The binder covers a mostly helical patch on an anti-sigma factor antagonist from Pseudonocardiaceae. Leucines, isoleucines and small residues make up much of this surface, with a pair of serines at one side and charged groups around the edge.

Target sequence: MRPGRVGTRGGVKPVEVVWADGYTVHVAVAGELNLATGDVVLRKLSSLVDRGYVHLVIDASKVSFCDSSGLGALLRARARASAVAGDLTIRSASPQLRRVLEIAGIQKLLLS

The starting design is a 70-residue minibinder: DEEKFRRALDFLERLVRELKEGRGFRDKEDLEIVLKKMRKIKKAAERSGSELGRRILKAWREVEEEKEKL

A model of the two together, with the target as the first chain:
Amino acid sequence: MRPGRVGTRGGVKPVEVVWADGYTVHVAVAGELNLATGDVVLRKLSSLVDRGYVHLVIDASKVSFCDSSGLGALLRARARASAVAGDLTIRSASPQLRRVLEIAGIQKLLLS
Amino acid sequence: DEEKFRRALDFLERLVRELKEGRGFRDKEDLEIVLKKMRKIKKAAERSGSELGRRILKAWREVEEEKEKL
């Protein structure tokens, strides 16, 4: 488990690939989405796009908190996927994340 | 509705604090997406004449100022 050192302080990964099929990858995002963890999530999602996964499907049902850094990371990852004619969708969102997306008015951009 | 205003105000005030601290949105265009989507709340605040509405407009102006520094 060498590659997850930056984002696995204390053993909980903020982002983890669950399943991939063709050009689609299913990723779980968990815990707080803030400045530090948002950077980890963005880098992982960007690397998946670089590897040819153009459809990013996010399970964010275990996200406990999201600030504007976290929102920015999600939007930037979406922009990365869109740049290669793909997309990013959040298949499941915790109540806390859904509330923040709705207040920011971007739920229709991100939620499926 | 008062609860929607209170939640929007909390979001905007937190956003101002994060931007001033060098945290938060790093890309001006991402912040612009959010502000465009929140324009209905801004318009409602302009129409309300309420104290919560006025606080929302103040926080909005502060976010716009910080956005221009990005």

Two binder helices and the loop between them meet the target. Every structure and effect described here comes from computer prediction, not from measurement. Each mutant is built from, and compared with, the best design so far, called the reference.

In the G24->T mutant, the bond with the target is predicted to be far weaker than in the reference. G24 sits in the binder's loop, where its backbone hydrogen-bonds to target S69. Glycine can adopt backbone angles that a branched threonine resists, so the mutation may distort the loop, although the mutant has no reliable placement to confirm this.

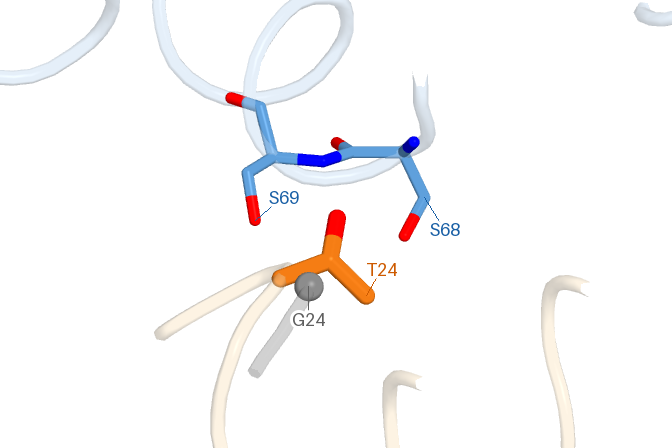
G24->T beside target S68 and S69, with the old side chain in gray, the new one in orange and the target's residues in blue. Dashes in these pictures mark polar contacts in a single prediction; the text counts only contacts that most of the models share.

E18->D appears, in the model, to impair binding severely. From the first helix, E18 hydrogen-bonds to the side chain and backbone of target S68, despite lying near the negative target D67. Aspartate keeps the charge but is one carbon shorter and may not reach as well in this setting; its contacts remain uncertain.

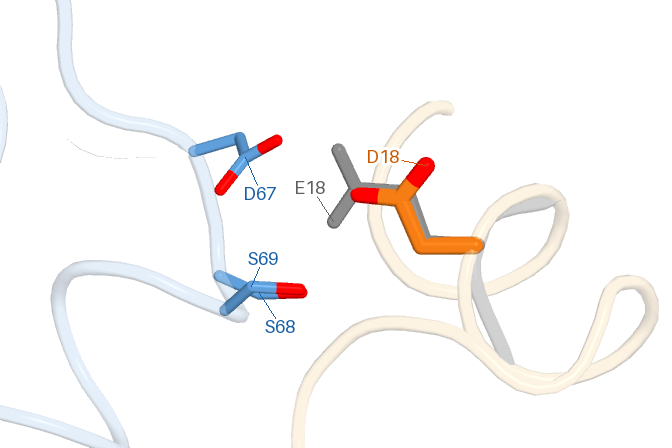
E18->D near target D67, S68 and S69.

There is reason to expect that D30->E with M38->R makes binding much weaker. Both lie in the second helix, where D30 rests against target L75 and M38 against target A104. A charged arginine could be costly on that nonpolar surface, but the complex is poorly defined and the two effects cannot be separated.

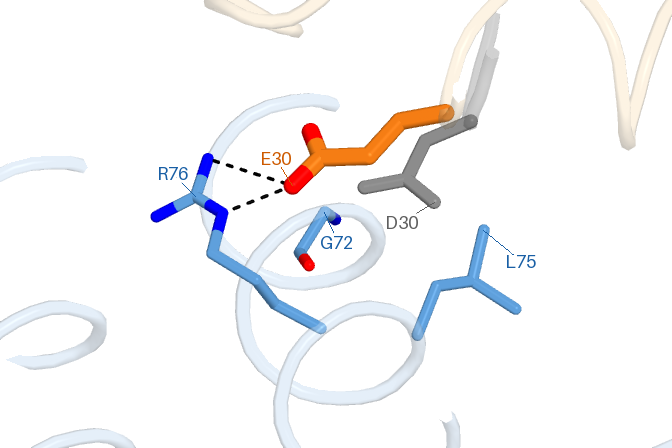
D30->E with target G72, L75 and R76.

Swapping in V34->I is predicted to leave a far weaker binder. Valine, in the second helix, touches target A104, while isoleucine also reaches target L75 and I106. These added contacts do not explain the loss, though the extra methyl group might crowd an already snug fit.

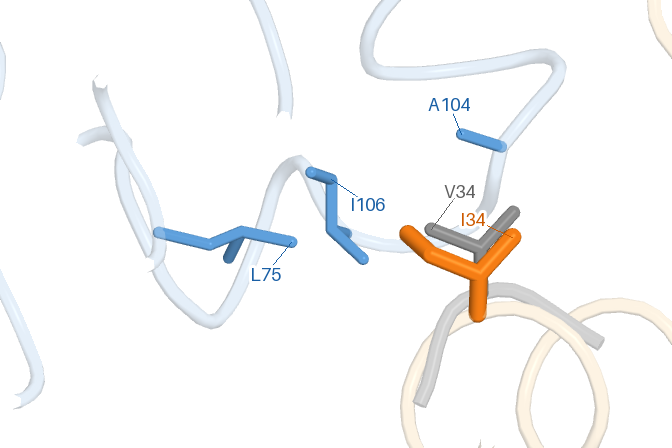
V34->I among target L75, A104 and I106.

In the mutant combining R26->P and D30->N, modelled binding is far weaker. Proline removes the loop charge that pairs with target D39 and restricts the backbone, while asparagine neutralizes the residue lying against target L75. Either could contribute, and no dependable bound structure emerges.

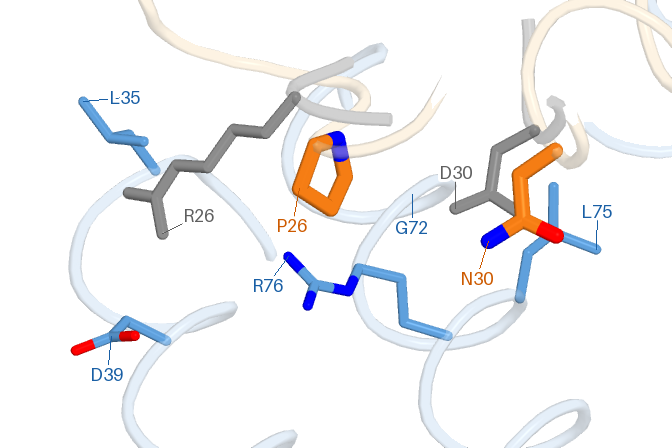
R26->P and D30->N with target L35, D39, L75 and R76.

R7->L together with F11->A appears to impair predicted binding greatly. In the first helix, R7 lies against target R99 and I103, and F11 against target L71 and I103. Trading an aromatic ring for a methyl group plausibly leaves a hollow, but the mutant cannot be placed with confidence, and the leucine may also be responsible.

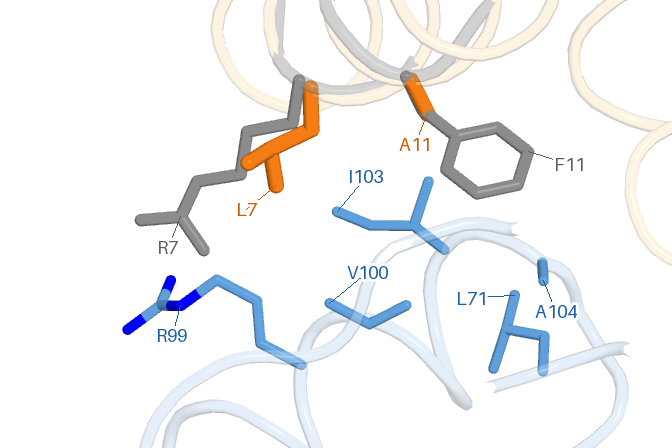
R7->L and F11->A facing target L71, R99 and I103.

F25->Q can be expected to make binding much weaker. F25 extends from the loop onto target S68, L71 and G72, where the glycine's lack of a side chain leaves room for close packing. Glutamine's position is unresolved, but its polar amide probably suits this largely nonpolar spot poorly.

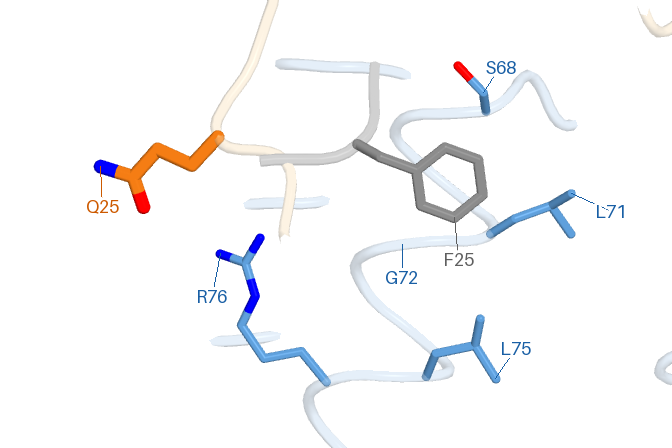
F25->Q over target S68, L71 and G72.

Introducing M38->F gives a much weaker binder in the prediction, with no clear binding arrangement. Methionine is flexible and can bend to fit against target A104. Phenylalanine is also hydrophobic, but its rigid ring may be too bulky for that space.

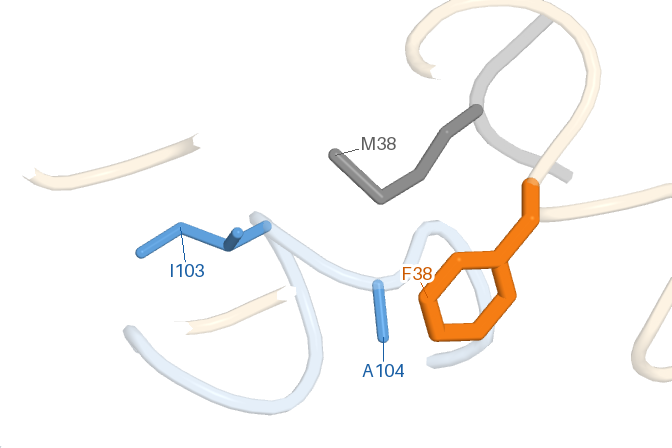
M38->F next to target I103 and A104.

With F11->M, the computed bond with the target is far weaker than in the reference. The ring of F11 offers a broad face to target L71 and I103, which a slender methionine may be unable to match. Where this mutant would sit is uncertain.

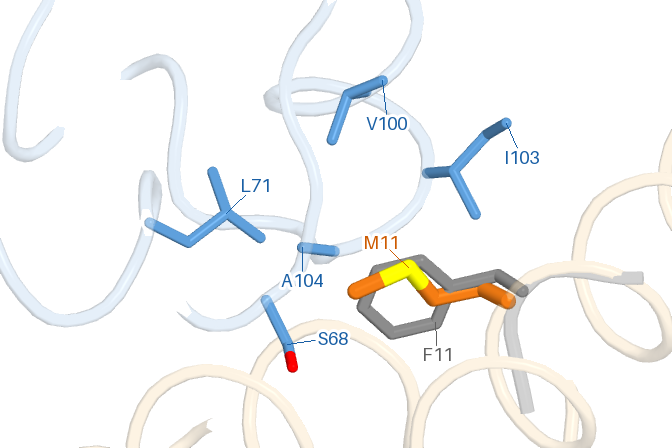
F11->M with target L71, I103 and A104.

L15->V appears to impair modelled binding sharply, leaving no trustworthy complex. L15, in the first helix, only grazes target S68, so direct contacts do not account for the result. Valine is shorter and less favorable in helices, and might disturb the binder's own structure.

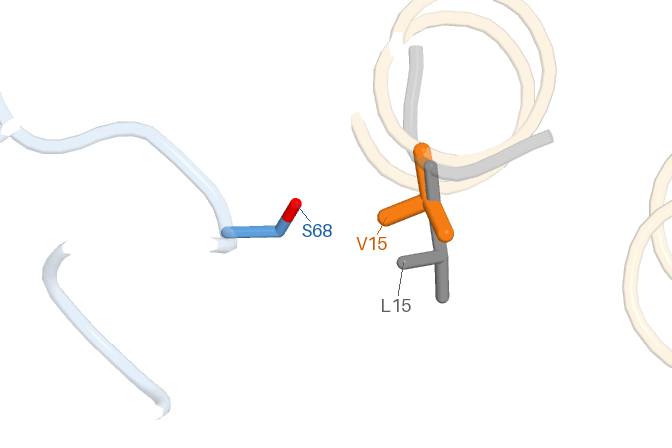
L15->V near target S68.

There is reason to expect that F25->H weakens binding greatly. Histidine keeps a flat ring but is smaller and more polar than phenylalanine. Its contacts cannot be assigned, yet the result suggests that a ring alone is not enough to cover target S68, L71 and G72. The starting design is still the reference.

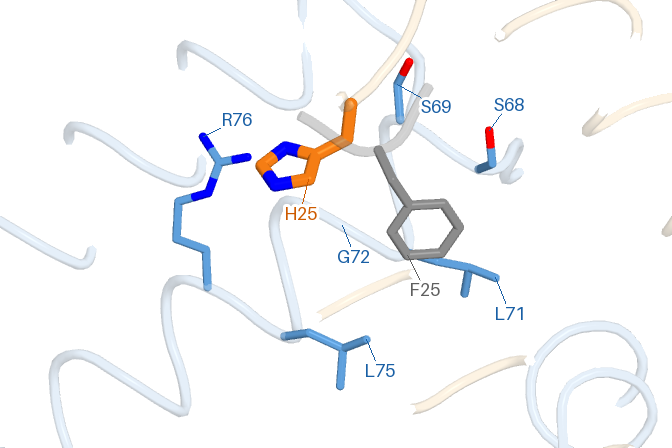
F25->H beside target S68, L71 and G72.

Swapping in R7->K is predicted to yield a stronger binder. Arginine touches target I103 but also presses against the positively charged target R99. The shorter lysine keeps the first contact and drops the second, which probably eases repulsion. This mutant becomes the reference.

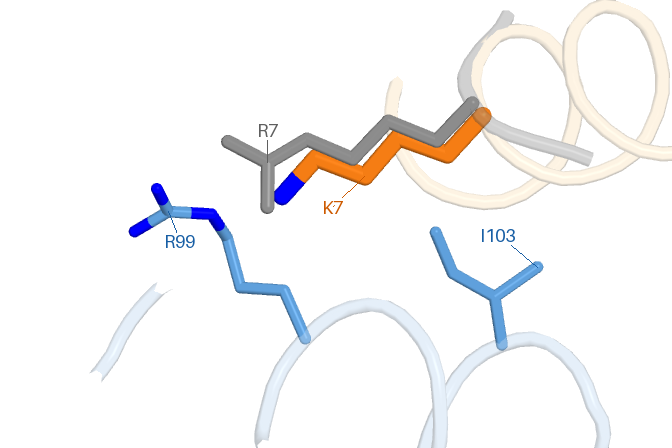
R7->K with target R99 and I103.

In the F25->M mutant, predicted binding is far weaker than in the new reference. Methionine still covers target S68, L71 and G72, and even adds a backbone hydrogen bond to that serine. Elsewhere, however, binder E18 loses its bond to the backbone of target S68, binder R23 and R26 lose salt bridges to target D67 and D39 respectively, and binder K7 comes close to target R99. The cost seems to be spread across the interface.

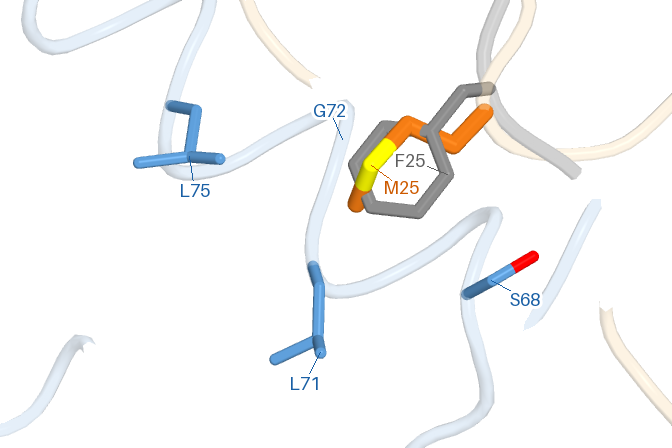
F25->M against target S68, L71, G72 and L75.

D27->E appears to improve binding in the model. This loop residue stays against target R76 but gives up its salt bridge there, and binder R23 loses its own with target D67. Meanwhile, binder E18 trades its hydrogen bond with the side chain of target S68 for packing, and gains bonds to the side chain and backbone of target S69. The benefit may therefore be indirect, arising at the serines. E27 joins K7 in the reference.

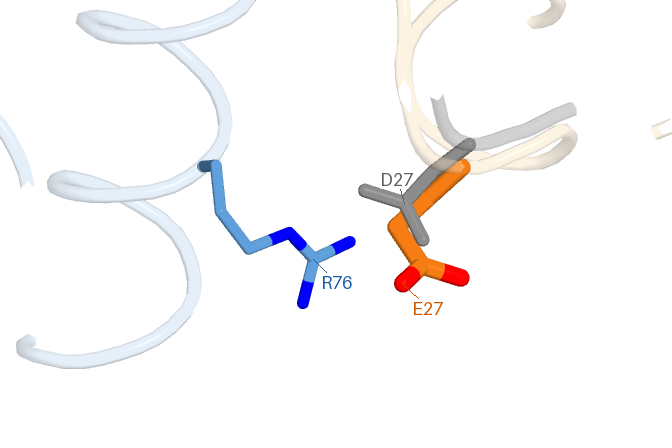
D27->E beside target R76.

E18->D combined with F25->I can be expected to make binding stronger. D18 hydrogen-bonds only to target S68, giving up target S69 but also leaving the like charge of target D67. I25 keeps target G72 and L75 and touches target S68 in place of L71. Packing is lost between binder D30 and target R76, and between binder V34 and target A104.

Reduced repulsion and a compact, branched hydrophobic group may outweigh these losses. Since E18->D alone fares very badly in the starting design, its effect seems to depend on its surroundings, and neither mutation can take sole credit. Both are carried forward.

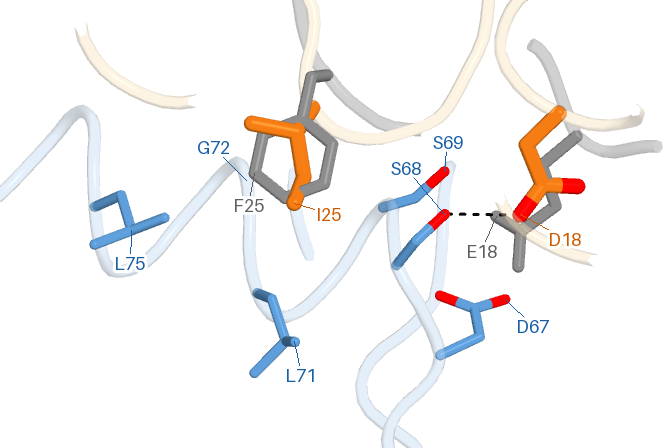
E18->D and F25->I with target D67, S68, S69, L71, G72 and L75.

Putting in K7->L is predicted to leave a far weaker binder, without a well-defined complex. Lysine touches target I103, which might seem a natural partner for leucine. With the charged target R99 nearby, though, this position may need a polar tip that can remain in water.

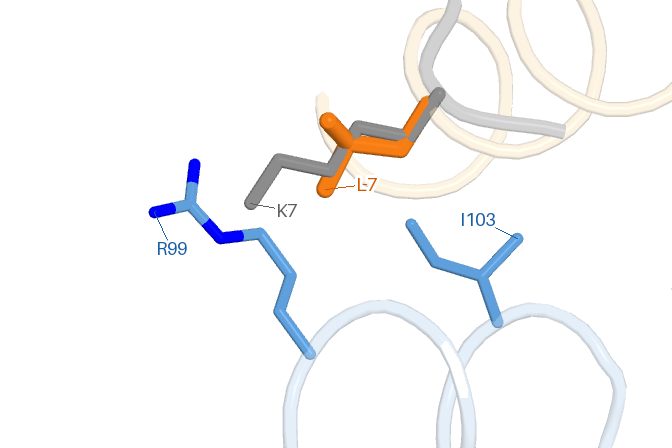
K7->L near target R99 and I103.

In the K7->Q mutant, the computed bond is about as strong as in the reference. Glutamine preserves the contact with target I103, suggesting that a long side chain with a polar end suffices and that positive charge is dispensable. The reference keeps K7.

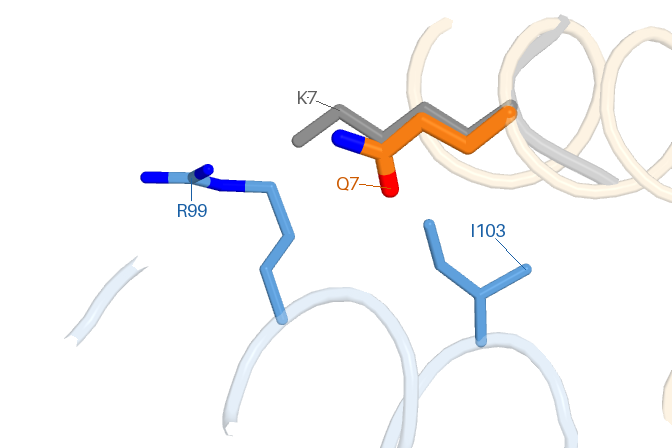
K7->Q alongside target R99 and I103.

F11->M, now made in the updated reference, appears to impair predicted binding severely. Methionine retains target I103 and A104 but loses target L71, and new packing of binder D30 on target R76 does not compensate. This supports the inference that the ring matters because it spans two target helices.

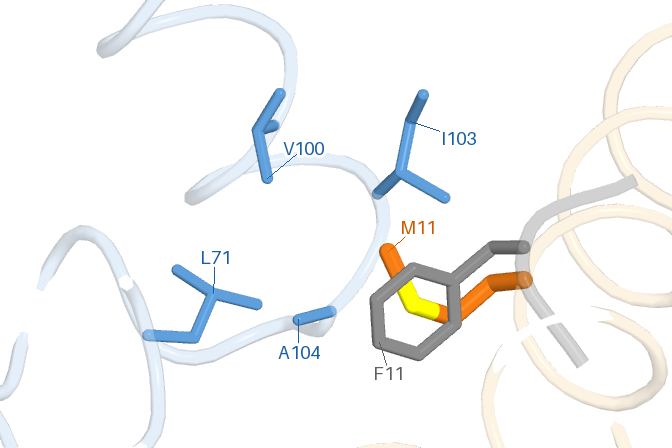
F11->M among target L71, V100, I103 and A104.

The best design overall carries R7->K, E18->D, F25->I and D27->E. It is predicted to bind far better than the starting design, and its interface is modelled with confidence.

Final sequence: DEEKFRKALDFLERLVRDLKEGRGIREKEDLEIVLKKMRKIKKAAERSGSELGRRILKAWREVEEEKEKL

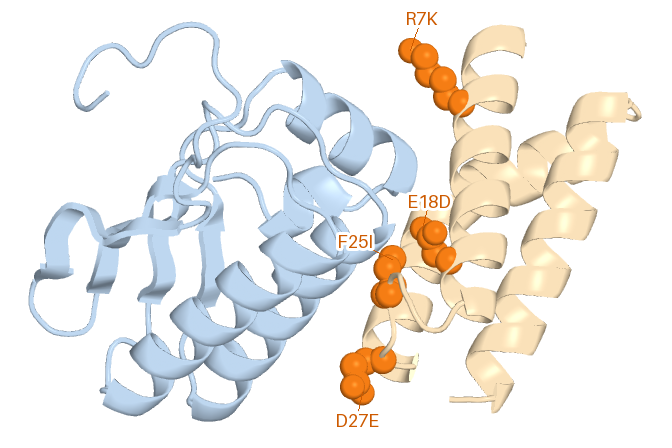
The whole final complex, with the target in pale blue, the binder in pale orange and the side chains that differ from the start as orange spheres.

Against this target, the predictions favor a closely fitted hydrophobic center. Binder F11 spans target L71, I103 and A104, binder I25 covers target S68, G72 and L75, and the flexible binder M38 meets target A104. Position 25 does best as isoleucine paired with binder D18, while glutamine, histidine and methionine, each tried with E18, fall well short of phenylalanine. Smaller side chains at binder positions 11 and 15 are disfavored, as are bulkier ones at 34 and 38.

Around that center, the predictions favor polar contacts: a hydrogen bond from binder D18 to target S68, a glycine at binder position 24 whose backbone meets target S69, and an acidic cluster at target R76, where binder E27 packs and binder E29 and D30 form salt bridges. At binder position 7, they favor lysine or glutamine against target I103, and argue against both leucine and an arginine that crowds target R99.